Target, 2-dehydropantoate 2-reductase from a Synergistaceae bacterium: MEDFFLRTGIEYDIPEDMITSLWKKFMMNTGLNQTSAILGFTYGMMQRSPSARALMRSAMEEAAAAAGAEGISLGTREIDDCFRIMDMLGAEGKTSMLQDIEARRLTEVEAFAGTVVDIADRHGLAVPVNRTYLRQIRAMEESF

Starting design, a 72-residue minibinder: MEPPDDSPVGKAMYRSFRERIRRRIDELRRSGEDETAERYQRFLDTVERGLEEGRDPRKVYAAMLKFDLAHF

A model of the two together, with the target as the first chain:
């Protein structure tokens, strides 16, 4: 639980591609966390729904395009890795964003979809899925 | 405290990490796992202190990624 913390301090060696790994994690959050929160889906429901998976992919493709505009290469391999990770998660689990919604807490939508939209606006990119997610989740938050 | 702006997503991911680890600390305390909660709190304090002292933000991001491997 965590031996990781016994080795920590922040003296850990930096992975060669740490910036790309950070963007990949960000991309997964934009797809998985936000889609699951809007749908009210556990990981198992996300795993079993072709339509939910398609939404997740669409959101991640926009994050990947935003990464590309910032000089970070995220392609099909990185997106497919995110699905492999999700497919290994316990079926009854819920993202932290879905947990926020259920608790009627403000979510991290500004950090995720908000950031995608901000990058896209600076670069003239269209990110309609994340812009819609931003609006949808904000609307949910306003009802709390 | 926020990391330096050398990655446009770094601030976003740090805020997300901080919120999740704080929530985990609260859960651990509610279940009576105070020693584990204190270790998590010290980890968070160490990360925040490093940022205040101007440490390389990439080391902060690496620590966050290692902590956050299976959390979404």
């Amino acid at each position: 639980m965590e031996d990781f913390f016994l080795r920590t301090g922040i003296e850990y060696d930096i992975p060669e591609d740490m910036i790309t790994s950070l963007w990949k994690k960000f991309m997964m959050n934009t797809g998985l966390n936000q889609t699951s929160a809007i749908l009210g889906f556990t990981y198992g429901m996300m795993q079993r729904s072709p339509s939910a998976r398609a939404l997740m992919r669409s959101a991640m493709e926009e994050a990947a395009a935003a990464a590309g505009a910032e000089g970070i290469s995220l392609g099909t391999r990185e997106i497919d890795d995110c699905f492999r990770i999700m497919d290994m998660l316990g079926a009854e689990g819920k993202t932290s964003m879905l947990q926020d919604i259920e608790a009627r807490r403000l979510t991290e939508v500004e950090a995720f979809a908000g950031t995608v939209v901000d990058i896209a606006d600076r670069h003239g990119l269209a990110v309609p899925v994340n812009r819609t997610y931003l609006r949808q989740i904000r609307a949910m938050e306003e009802s709390f | 405290m926020e990391p330096p702006d050398d990655s446009p997503v770094g601030k976003a991911m740090y805020r997300s990490f901080r919120e999740r680890i704080r929530r985990r600390i609260d859960e651990l305390r509610r279940s009576g796992e105070d020693e584990t909660a204190e270790r998590y709190q010290r980890f968070l304090d160490t990360v925040e202190r490093g940022l205040e002292e101007g440490r390389d933000p990439r080391k902060v991001y690496a620590a966050m990624l290692k902590f956050d491997l299976a959390h979404f």

The site was largely helical, with a nonpolar patch formed by target M18, L22, W23 and F26, and K25 alongside. The binder met this patch with V9 and M13 from helix 1 and Y61 and L65 from helix 3. Farther along helix 1, binder S16, R20 and R23 faced the acidic target residues E108 and D100. Parts of helices 2 and 3 lay against the target's N-terminal stretch, while the binder's last residue, F72, reached target M28, I85 and L89.

Every structure and binding effect described here was computed, and none was measured. Each variant was compared with the parent sequence, meaning the best design up to that point.

## Variant 1: R55K and R58V

With the swaps R55K and R58V, the binder was predicted to bind worse. In the parent sequence, R55 in the loop before helix 3 formed a salt bridge with target E11, and R58 on that helix lay against target I14 and M18. The variant could not be placed reliably, so its contacts were unknown. Lysine keeps the charge, but valine has much less reach than arginine and favors helices less. Either swap could have been responsible, and both were dropped.

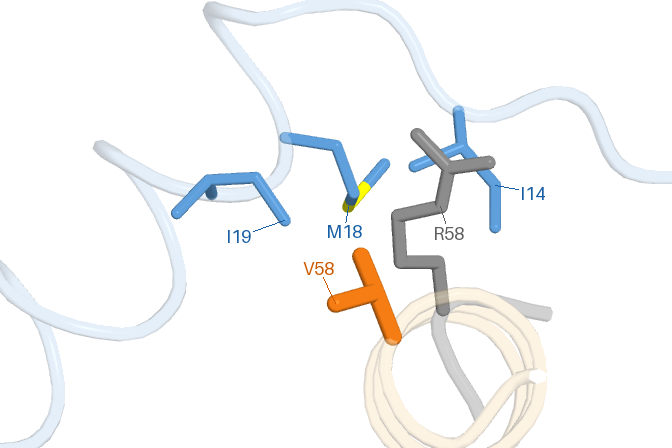
Binder R58V near target I14, M18 and I19, with the old side chain in gray, the new one in orange and the target's residues in blue. Only one of the repeated predictions is pictured each time, with dashes for its possible hydrogen bonds; the text goes by what most predictions agree on, which may be fewer bonds.

## Variant 2: Y61F

The predicted effect of Y61F was negative. The tyrosine on helix 3 had rested against target M18 and L22, and with phenylalanine there was no dependable model of the complex. The contacts did not explain this, since the ring remained and the missing hydroxyl had shown no hydrogen bond to the target. Y61 was retained.

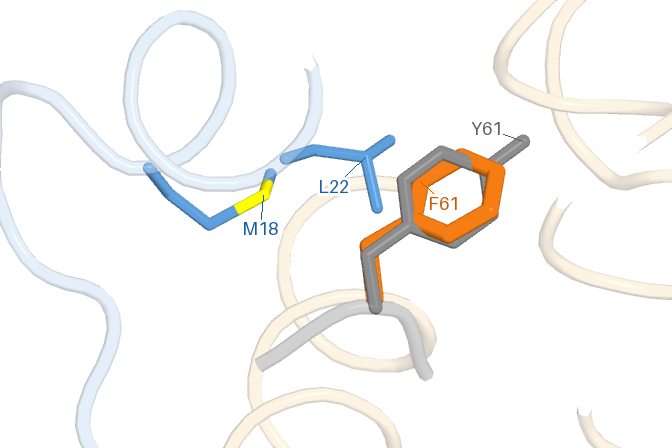
Binder Y61F beside target M18 and L22.

## Variant 3: V9I and F43Y

Together, V9I and F43Y left predicted binding essentially unchanged. Isoleucine on helix 1 touched target L22, W23 and F26 just as valine had, suggesting room for a slightly larger nonpolar group. On helix 2, F43 had leaned on target F5, whereas tyrosine only grazed target I10. The salt bridge between binder D68 and target K25 also disappeared. The parent sequence stayed as it was.

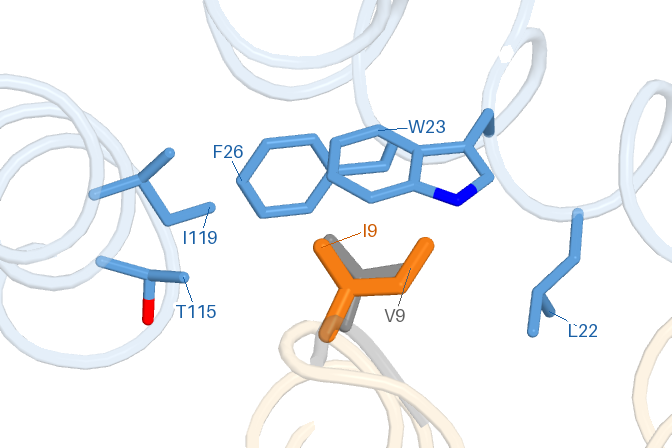
Binder V9I among target L22, W23, F26, T115 and I119.

## Variant 4: L65I

The single swap L65I was predicted to diminish binding sharply. Leucine on helix 3 had fitted against target M18, L22 and K25, and the isoleucine variant had no trustworthy placement. These side chains are equal in size and similarly hydrophobic, so shape was the likely cause. Isoleucine branches next to the backbone, which can crowd a helix and changes where the methyl groups land. L65 stayed.

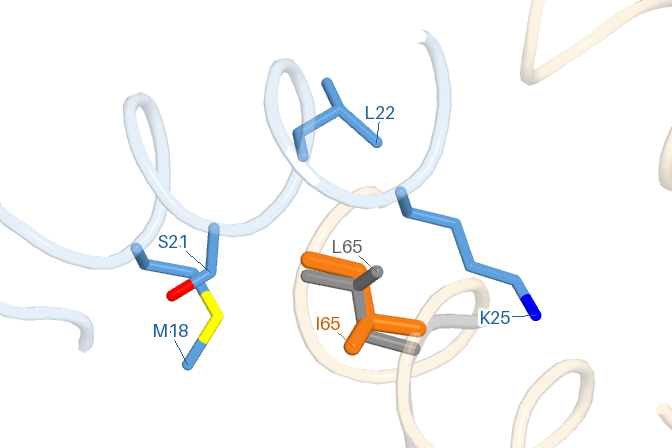
Binder L65I with target M18, S21, L22 and K25.

## Variant 5: P8K and F72A

A variant carrying P8K and F72A was predicted to bind far worse. P8, early in helix 1, had touched target I119. F72 had nestled among target K25, M28, L32, I85 and L89 while hydrogen bonding through its backbone to target S96. No reliable complex emerged after the swaps. Removing the ring plausibly emptied a hydrophobic pocket, though a charge next to target I119 may also have hurt. Neither swap was kept.

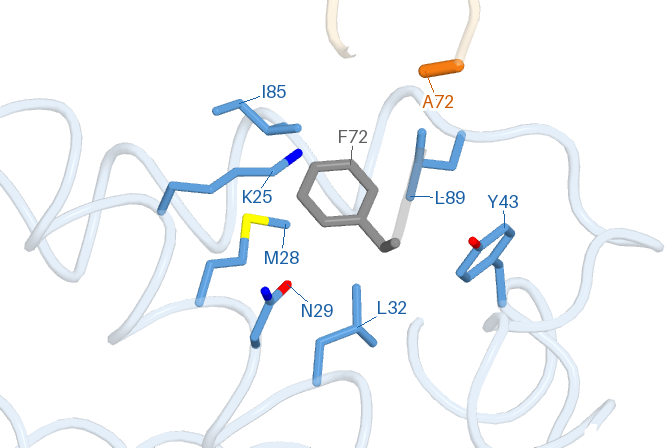
Binder F72A, with the variant laid onto the earlier design's pose, near target K25, M28, L32, I85 and L89.

## Variant 6: M13D and Y61I

For M13D with Y61I, the predicted effect was strongly negative. Binder M13 had covered target L22, K25 and F26, and Y61 had covered target M18 and L22, so both swaps fell on the same nonpolar patch. The variant's position on the target was uncertain. Burying an aspartate is costly, and isoleucine lacks the broad face of an aromatic ring, but their contributions could not be separated. Both were discarded.

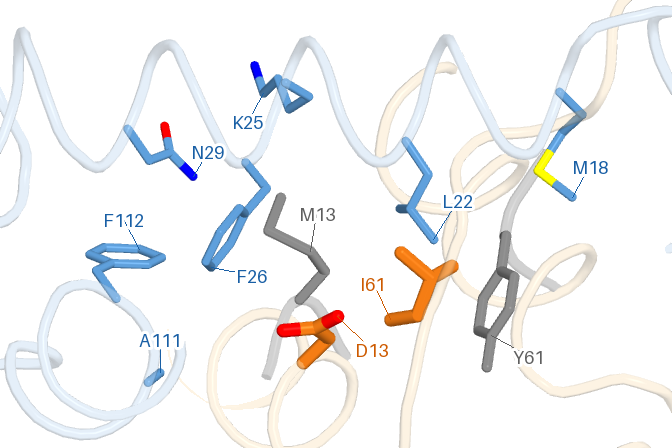
Binder M13D and Y61I, with the variant laid onto the earlier design's pose, near target M18, L22, K25 and F26.

## Variant 7: F72H

On its own, F72H was predicted to diminish binding. The binder shifted on the target, and histidine held none of the contacts that phenylalanine had made, including those with target M28, I85, L89 and S96. A smaller, more polar ring probably suited this greasy pocket poorly. That reading also fitted the result with alanine, although here position 72 was tested alone. F72 remained.

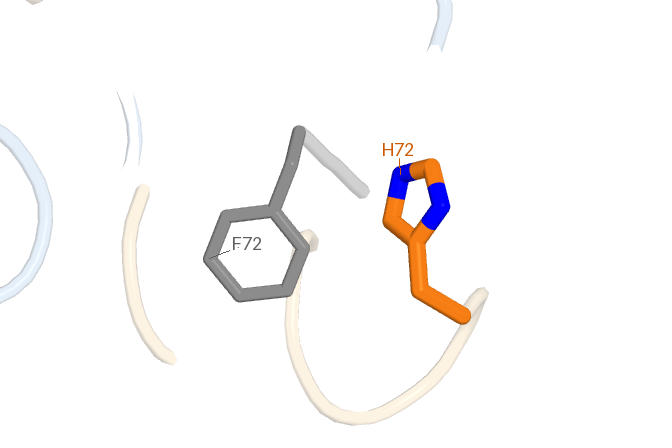
Binder F72H, with the old binder laid onto the new pose and no target residues drawn.

## Variant 8: R55K and R58F

Pairing R55K with R58F had a negative predicted effect. The original arginines had engaged target E11, I14 and M18, and the variant gave no model firm enough to show what replaced those contacts. Neither a small nor a large hydrophobic residue had helped at position 58, but both came with R55K, which could have accounted for both results. The parent sequence kept its arginines.

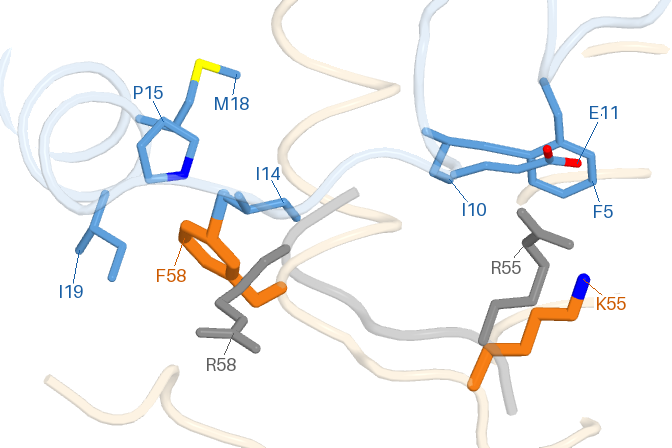
Binder R58F and R55K near target F5, E11, I14 and M18.

## Variant 9: Y40H, F43L and K59R

The combination of Y40H, F43L and K59R was predicted to boost binding. Both helix 2 aromatics had touched target F5, and neither replacement kept a lasting hold on the target. On helix 3, K59 had contacted target I10 and I14, while arginine contacted target F5 and I14. Elsewhere, binder Y61 gained target I19 and binder L65 lost target M18.

Arginine's flat guanidinium group can lie against an aromatic ring, so it may have taken over at target F5, though no swap was isolated. All three entered the parent sequence.

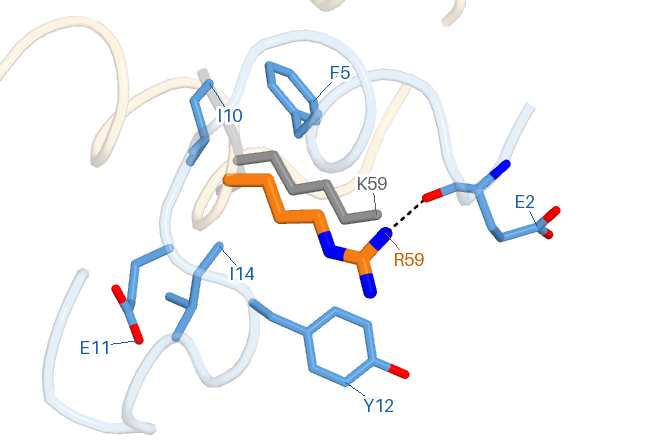
Binder K59R near target F5, I10, E11 and I14.

## Variant 10: R23L and R55N

Predicted binding was about the same with R23L and R55N. On helix 1, R23 had formed a salt bridge with target D100 while pressing against the like-charged target R105. Leucine gave up both, so a lost attraction may have been offset by relief from repulsion. Binder R55, by now resting on target F5, became an asparagine that just brushed target F4. Binder T46 gained target I10, and binder D68 lost its salt bridge to target K25. The swaps were not adopted.

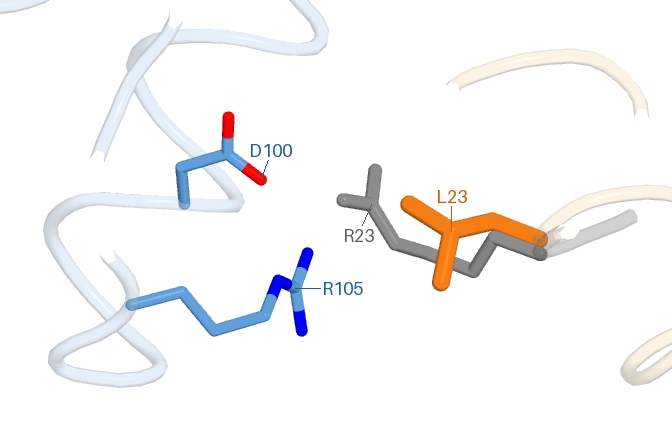
Binder R23L with target D100 and R105.

## Variant 11: E19H and L69N

With E19H and L69N, the design was predicted to bind better. E19 on helix 1 had only skimmed target E108, whereas histidine lay against it and hydrogen bonded to both it and target D100. Replacing an acid with a hydrogen bond donor beside these carboxylates was the likelier source of the gain, though it was not tested alone.

On helix 3, L69 had no consistent partner, and asparagine lightly touched target K25. Binder A12 gained target F26, while the salt bridge from binder D68 to target K25 was lost. Both swaps were carried forward.

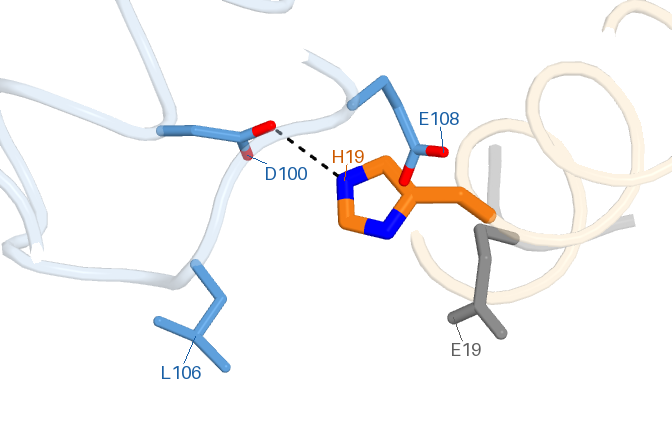
Binder E19H near target D100, L106 and E108.

## Variant 12: D68S

D68S had a positive predicted effect. The aspartate near the end of helix 3, already without its salt bridge, had retained a backbone hydrogen bond to target K25. Serine lay against that lysine instead, and neighboring binder N69 now hydrogen bonded to it. Binder R23 gained a hydrogen bond to target S96, and binder A12 lost target A111. A small neutral residue may have let this end settle more closely without the cost of burying an unpaired charge. S68 joined the parent sequence.

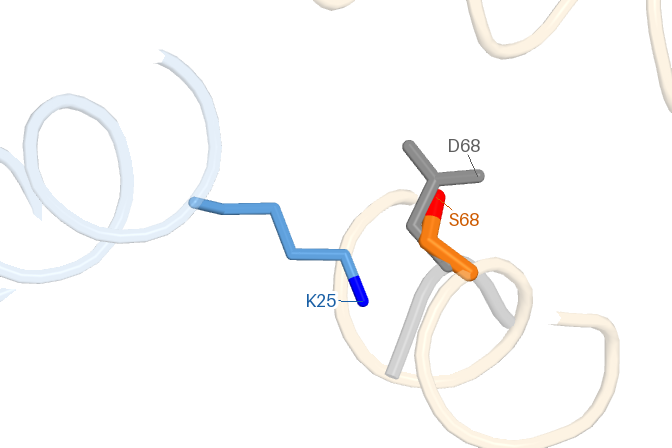
Binder D68S beside target K25.

## Variant 13: R49M

The swap R49M made no appreciable difference to predicted binding. Neither arginine nor methionine at this helix 2 position made persistent contact with the target, which probably explained why losing the charge mattered so little. It was not carried forward.

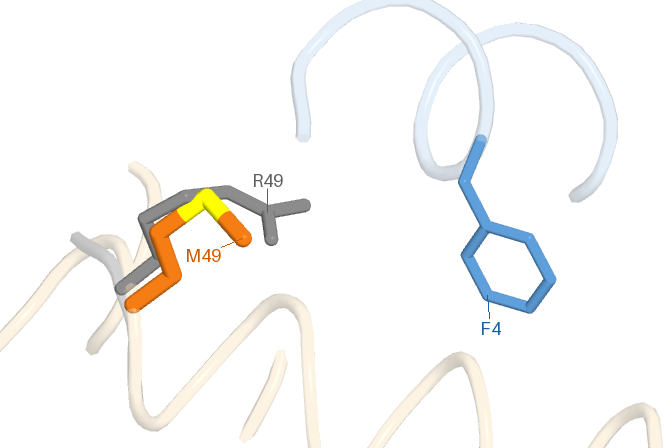
Binder R49M near target F4.

## Variant 14: R15F, R20L and T46V

The predicted effect of R15F, R20L and T46V was neutral. On helix 1, R15 had touched target E110, and phenylalanine only glanced off target A111. Leucine at 20 still touched target E108 but gave up arginine's salt bridge to it, its hydrogen bond to target N29 and its contact with target S96. Binder R23 also lost its hydrogen bond to target S96.

On helix 2, T46 had grazed target I10, whereas valine settled against target F4, F5 and T8. That nonpolar contact may have balanced the polar losses. The parent sequence was unchanged.

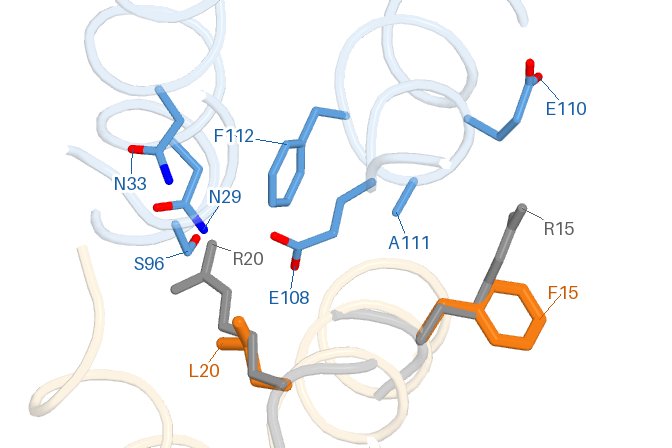
Binder R20L and R15F near target N29, S96, E108, E110 and A111.

## Variant 15: P4I and L44K

P4I together with L44K was predicted to boost binding. Proline in the binder's N-terminal loop had no regular partner, but isoleucine reached target M18, extending coverage of the nonpolar patch. Position 44 on helix 2 made no sustained target contact before or after, so any benefit from lysine was presumably indirect. Binder E2 moved near the like-charged target E70, and binder L65 lost target S21. The new contact pointed to P4I without proving it, and both swaps were kept.

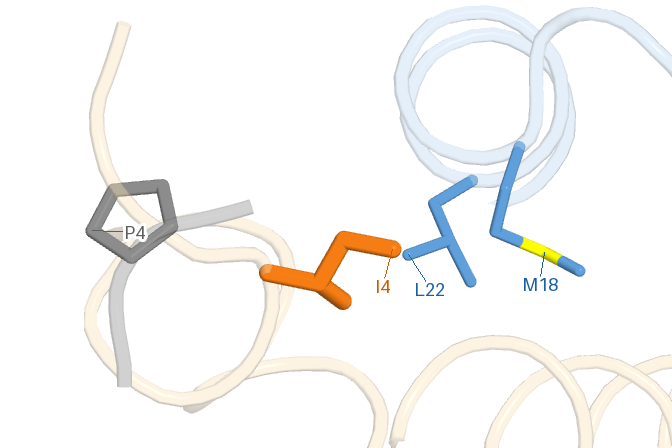
Binder P4I, with the old binder laid onto the new pose, near target M18 and L22.

## Variant 16: S16A and K66A

The variant with S16A and K66A was predicted to bind worse. Alanine at 16 on helix 1 still touched target F112 but could not make serine's hydrogen bond to target E108. On helix 3, K66 had by then no stable contact, and alanine touched target Y12.

Elsewhere, binder P8, H19 and L65 lost target E70, T107 and M18, respectively. Binder L43 gained target F4, binder L65 regained target S21, and binder R58 hydrogen bonded to the backbone of target E16. The missing serine hydroxyl was a plausible cause, but the paired swaps and wider rearrangement left this open. Neither was adopted.

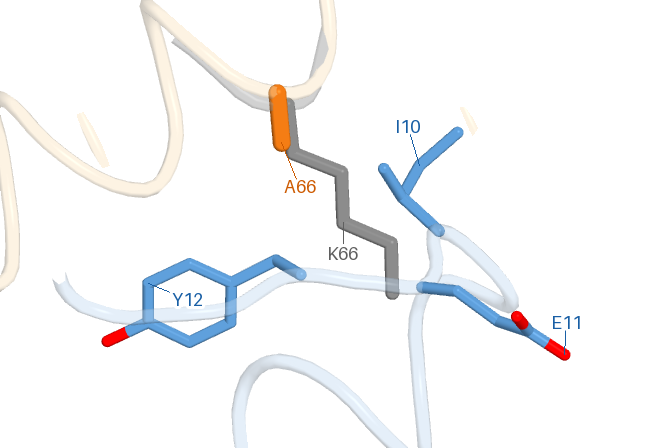
Binder K66A near target I10, E11 and Y12.

## The final design

Best sequence, from variant 15: MEPIDDSPVGKAMYRSFRHRIRRRIDELRRSGEDETAERHQRLKDTVERGLEEGRDPRRVYAAMLKFSNAHF

It carried P4I, E19H, Y40H, F43L, L44K, K59R, D68S and L69N. It was predicted to bind far better than the starting design, and its interface was modelled with confidence.

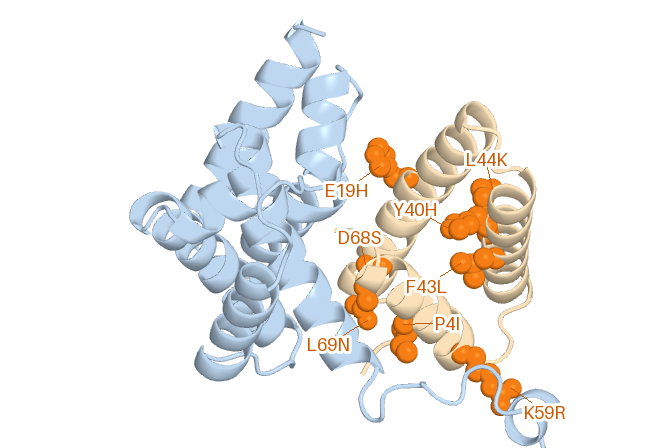
The final complex, with the target in pale blue, the binder in pale orange and side chains that differ from the start as orange spheres.

## What this target wants

The predictions favored well-fitted nonpolar cover over target M18, L22, W23 and F26, supplied by binder I4, V9, M13, Y61 and L65. Position 9 appeared to accept valine or isoleucine, but even conservative swaps of Y61 and L65 diminished predicted binding. The pocket at target M28, I85 and L89 favored phenylalanine at binder position 72.

Around target D100 and E108, the predictions favored hydrogen bond donors, namely binder S16 and H19, though each was tested only alongside another swap. Binder R20 and R23 added salt bridges there, yet each was replaceable within a combination. Near target K25, serine at binder position 68 was preferred to aspartate. Target F5 and I14 were well served by binder R59, and the helix 2 aromatics appeared dispensable in its presence.

The clearest things to avoid, on these predictions, were isoleucine at binder position 65, phenylalanine at 61 and histidine at 72. Evidence from paired swaps also argued for caution with a charge at 8 or 13, isoleucine at 61, alanine at 16 or 72, and R55K combined with a hydrophobic residue at 58.